# Nanobody variants against a VapC family toxin

The target is a VapC family toxin from a type II toxin-antitoxin system of Pseudomonadota. The site is a mostly helical surface where hydrophobic side chains lie alongside acidic ones, and the nanobody meets it mainly through CDR2 and CDR3.

Target sequence: MRITADTNVLLRLILADDETQSLIAVETMERASLVAVSVHTLGELVWIMERLYKAARPDIAIAIRALIDTENVVINRPMVEAGLTVLDAGGDFADGVIAFDGRFHGGETFVSFDKQAVKLLQGQGIAALQLK

Starting nanobody: EVQLVESGGGLVQPGGSLTLSCAASGFTSNIVIMAWYRQAPGKKRELVAGINLFGKTRYADSVKGRFTISRDNAKNSVYLQMNSLRAEDTAVYYCAANEKVLVRGESDFGYWGQGTLVTVSS

Every verdict on binding here, like every structure, comes from computation rather than measurement. Residues are numbered sequentially along each chain, not by an antibody scheme. Each step makes one mutation in the parent, the best design so far, and is compared with it.

## The CDR2 and CDR3 contact patches

Step 1. What does F54I do in CDR2?

Prediction: The variant ranks worse, and the parent stays. The binder's F54 lies against target residues I14, L15, M49, A55, D59 and A63. Isoleucine is also hydrophobic, but its smaller, branched shape may fill this space less well. It cannot be placed reliably in the model, so that reason is tentative.

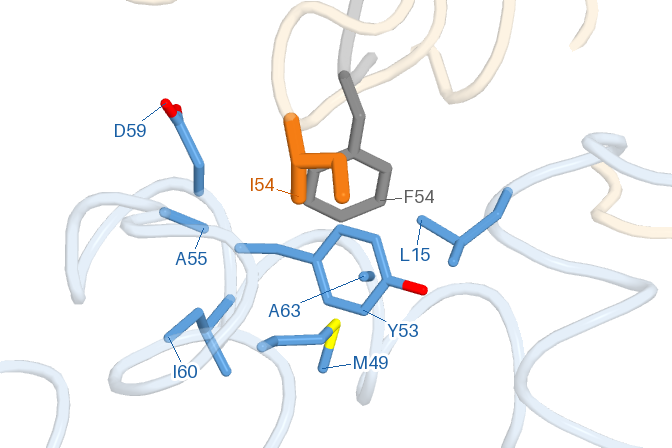
F54I is shown with the old side chain in gray, the new one in orange and target residues including L15, M49, A55 and D59 in blue. These views use one predicted model apiece and draw its polar contacts as dashes; the discussion ignores those that don't recur across predictions.

Step 2. How does L102H fare in CDR3?

Prediction: Computed binding goes up, and this variant becomes the parent. Leucine touches the target's L13, V26 and M29; histidine keeps L13 and V26 and trades M29 for E30. A flat ring with polar atoms plausibly suits a spot where hydrophobic surface meets an acidic side chain.

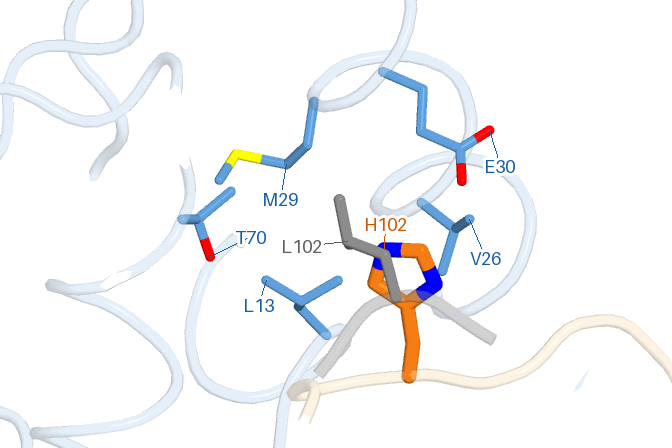
L102H is shown with target residues L13, V26, M29, E30 and T70.

Step 3. Does K100N, also in CDR3, make a difference?

Prediction: The ranking is about the same, so the parent is retained. Lysine only grazes the target's A66, and asparagine makes no lasting contact. The positive charge here seems to contribute little.

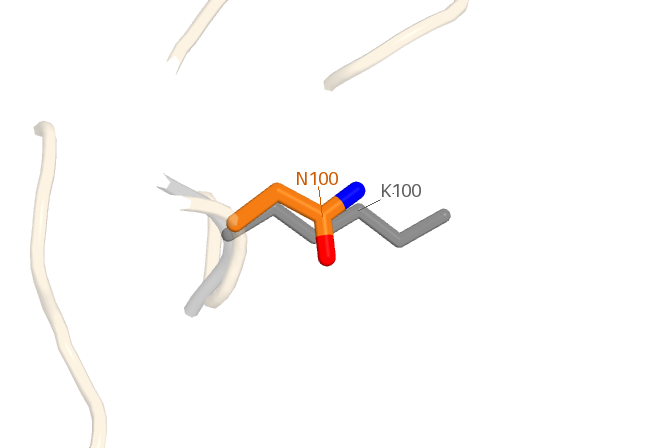
K100N is shown, with no target residue near enough to draw.

Step 4. What about the neighbouring mutation E99Y?

Prediction: Computed binding is essentially unchanged, and the mutation is not kept. Glutamate and tyrosine both just brush the target's A66, so the aromatic ring apparently finds little surface to cover.

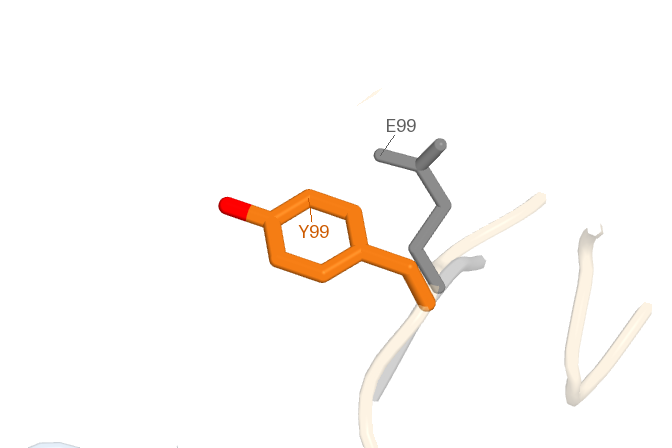
E99Y is shown, with no target residue in drawing range.

Step 5. What follows from H102W?

Prediction: The variant is expected to be a far stronger binder and takes over as the parent. Tryptophan retains histidine's contacts with the target's L13, V26 and E30, adds M29 and T70, and forms a hydrogen bond to E30. Its broad indole ring probably fits because it can cover hydrophobic surface while offering an NH donor. Elsewhere, the binder's V101 gains contact with target I14, while the binder's N30 leaves target I62.

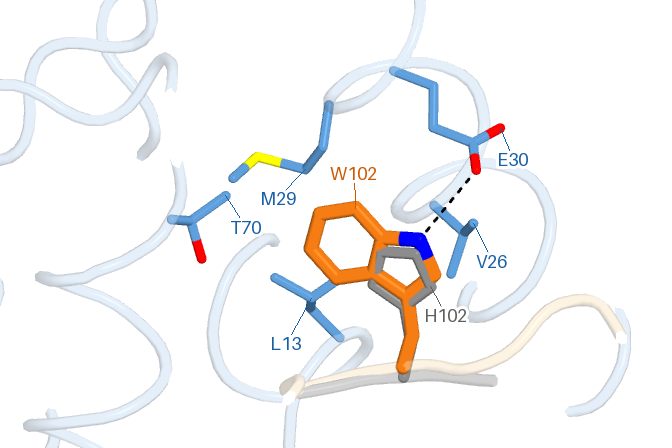
H102W is shown among target residues L13, V26, M29, E30 and T70.

Step 6. How does W102M compare?

Prediction: Computed binding goes down sharply, so tryptophan stays. Methionine still reaches the target's L13, V26, M29 and E30, but loses T70 and the hydrogen bond to E30. The binder's V101 also parts from target I14. A slim, flexible chain seems a poor substitute for a rigid ring, even when it touches many of the same residues.

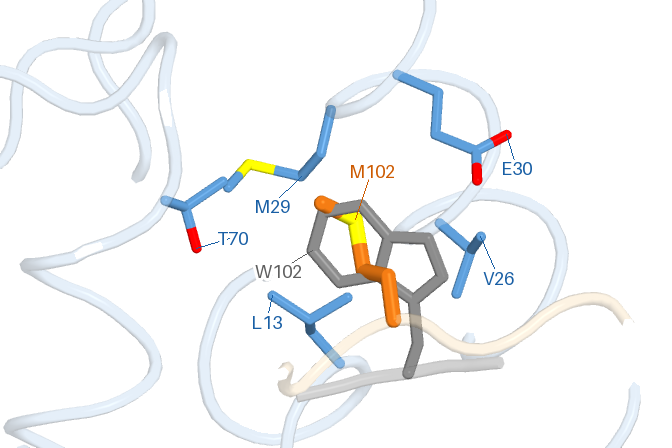
W102M is shown beside target residues L13, V26, M29, E30 and T70.

## The CDR2 tip and the CDR3 loop

Step 7. What happens with L53I in CDR2?

Prediction: The mutation is predicted to impair binding and is set aside. In the parent, leucine rests against the target's D59, I62 and A63, whereas isoleucine meets only D59 and I62. The two side chains are equal in size, so the likely issue is shape: isoleucine branches closer to the backbone.

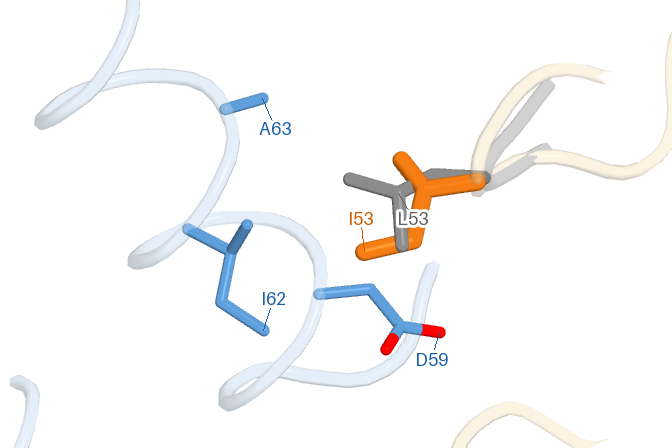
L53I is shown with target residues D59, I62 and A63.

Step 8. What is the effect of F54R?

Prediction: This variant ranks far worse, leaving the parent in place. Phenylalanine sits among the target's I14, L15, A55, D59 and A63, while the position of arginine is too uncertain to assign contacts. Despite the nearby acidic D59, putting a charge into this largely nonpolar patch is probably costly.

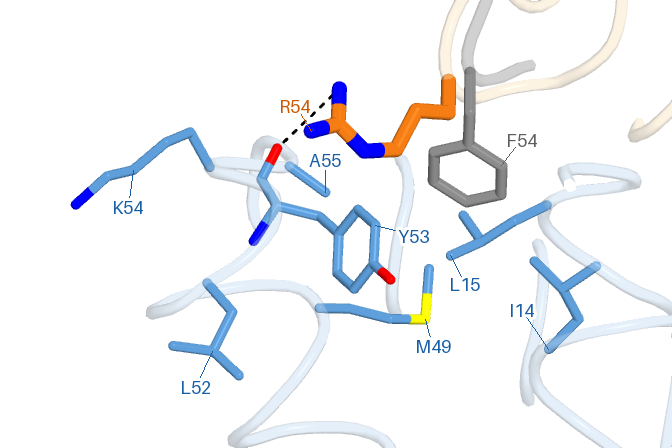
F54R is shown with target residues including I14, L15, M49 and A55.

Step 9. And F54L at the same position?

Prediction: A much weaker binder is expected, and phenylalanine is kept. Leucine holds on to the target's I14 and L15 but gives up A55, D59 and A63, suggesting that it is too small to span the patch. The binder's N30 regains target I62, and its N52 adds a hydrogen bond to the backbone of target I14, but these do not make up the loss.

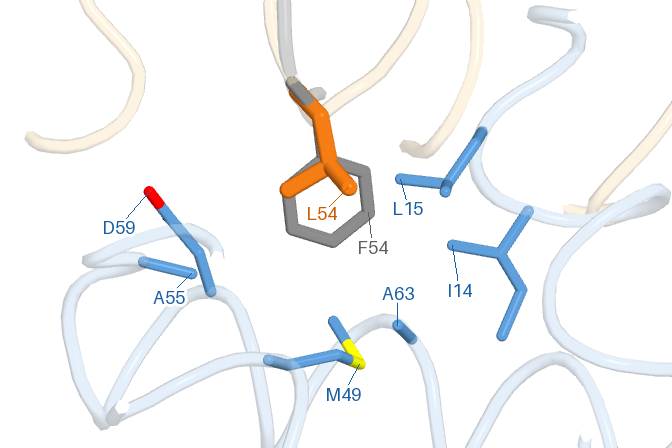
F54L is shown among target residues I14, L15, M49, A55, D59 and A63.

Step 10. Where does S107D, in CDR3, rank?

Prediction: It comes out roughly level with the parent and is not adopted. Neither serine nor aspartate keeps in touch with the target, which may be why the added charge matters so little.

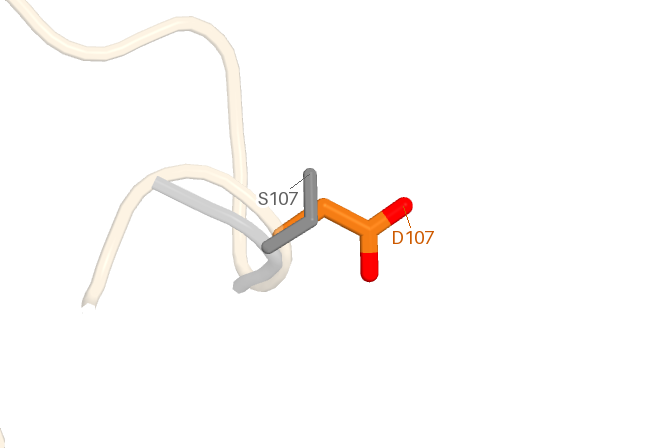
S107D is shown, with no target residue close enough to appear.

Step 11. How does the interface respond to F54P?

Prediction: Computed binding goes down steeply, and the parent stands. Of phenylalanine's target contacts, proline preserves only I14 and L15, and the binder's K56 loses touch with target A16. Proline has little reach, and its constrained backbone may also reshape CDR2.

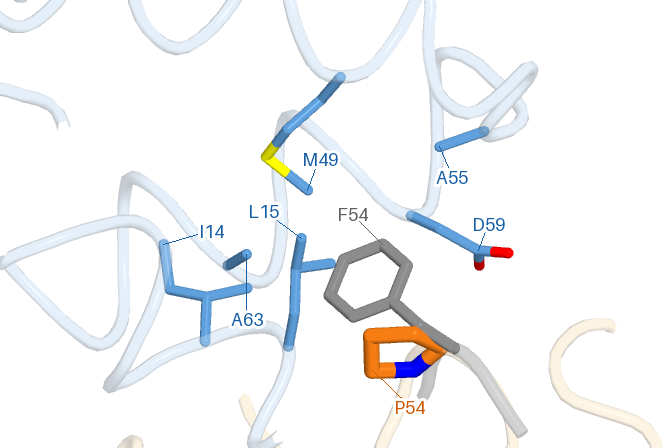
F54P is shown with target residues I14, L15, M49, A55, D59 and A63.

Step 12. What comes of exchanging aromatic rings with W102Y?

Prediction: The variant is expected to be a weaker binder, so tryptophan remains. Tyrosine contacts the target's L13, V26 and E30, but misses M29, T70 and the hydrogen bond to E30. The setback is smaller than with methionine, which suggests that a flat ring has value here and that the larger indole fits best.

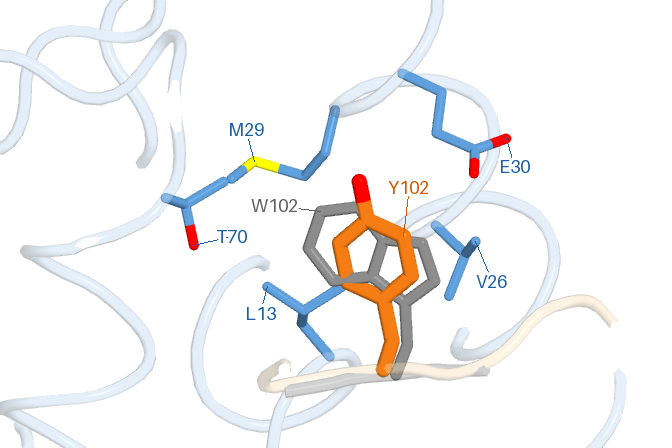
W102Y is shown beside target residues L13, V26, M29, E30 and T70.

## The CDR3 base and the CDR2 face

Step 13. What does N98S do at the base of CDR3?

Prediction: It is predicted to improve binding and is carried forward into the parent. Neither asparagine nor serine has a persistent target contact. Elsewhere, the binder's L53 loses target A63, and its R104 no longer lies snugly against target E30, although their salt bridge remains. These contacts do not explain the gain; an effect on loop shape is one possibility.

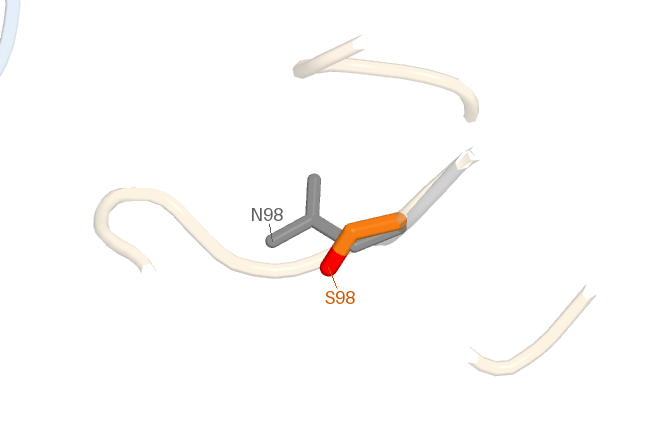
N98S is shown, with no target residue near enough to draw.

Step 14. How does K56L turn out in CDR2?

Prediction: It ranks far worse and is dropped. Lysine touches the target's A16, while leucine touches both A16 and D17, and the binder's R104 settles back against target E30. Added contacts do not account for such a fall. Perhaps a positive charge suits this loop, with its acidic D17, better than a hydrophobic group, though no salt bridge from the lysine is seen.

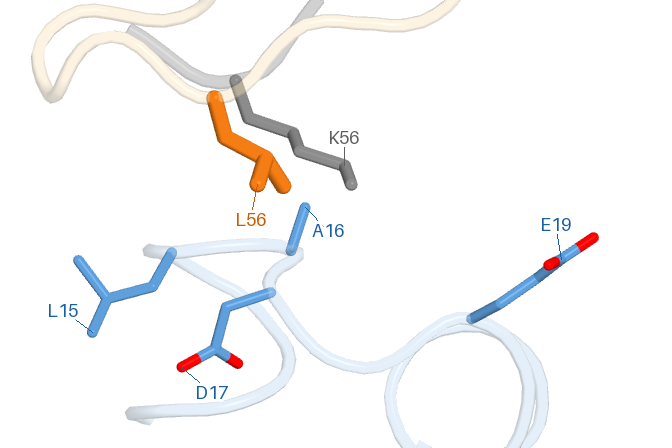
K56L is shown with target residues L15, A16, D17 and E19.

Step 15. What results from L53N?

Prediction: The mutation is predicted to impair binding severely, so leucine stays. Asparagine exchanges leucine's close fit against the target's D59 and I62 for a hydrogen bond to the D59 backbone. The binder's framework residue N73 also loses its packing against D59, while its R104 regains close contact with target E30. The new hydrogen bond apparently cannot replace the lost nonpolar contact.

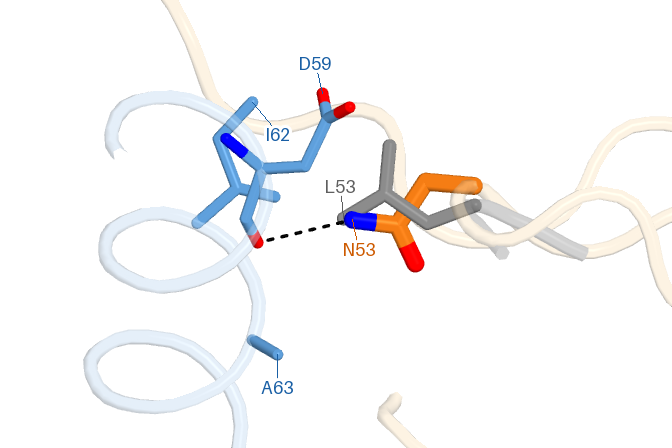
L53N is shown beside target residues D59, I62 and A63.

## The whole interface

The best design overall carries N98S/L102W relative to the start, with position 102 passing through histidine. It is expected to be a far stronger binder than the starting nanobody, and its interface is modelled with confidence.

Final nanobody: EVQLVESGGGLVQPGGSLTLSCAASGFTSNIVIMAWYRQAPGKKRELVAGINLFGKTRYADSVKGRFTISRDNAKNSVYLQMNSLRAEDTAVYYCAASEKVWVRGESDFGYWGQGTLVTVSS

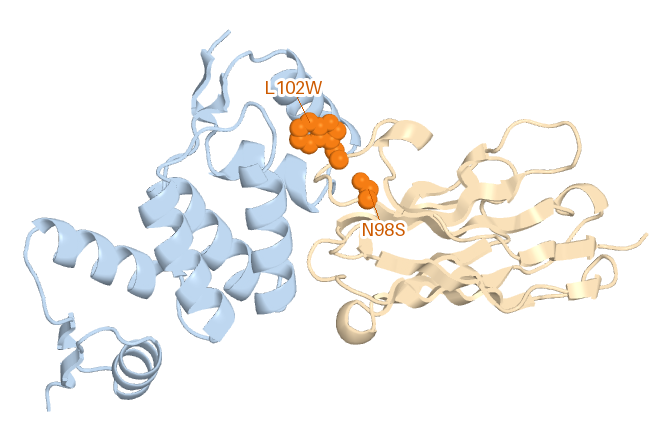
The final complex is shown with the target in pale blue, the binder in pale orange and the side chains changed by N98S/L102W as orange spheres.

What does this target want from a binder?

The predictions favor an aromatic anchor in each contacting loop. In CDR3, W102 covers the target's L13, V26, M29 and T70 and hydrogen-bonds to its E30. In CDR2, F54 spans the target patch from I14 and L15 across to M49, A55, D59 and A63. Around these anchors they favor leucine at binder position 53, lysine over leucine at 56 and, for reasons the contacts leave open, serine over asparagine at 98.

Other binder residues support the modelled interface but are not varied. V101 lies on the target's L13, I14, A66 and L67, and R104 forms a salt bridge with target E30. N52 hydrogen-bonds to the backbone of target L15, and N73 to target D59.

The predictions argue against smaller aliphatic residues, proline or arginine at binder position 54, anything tried in place of tryptophan at 102, and isoleucine or asparagine at 53. The mutations tried at 99, 100 and 107, which have little or no contact with the target, leave computed binding about where it is.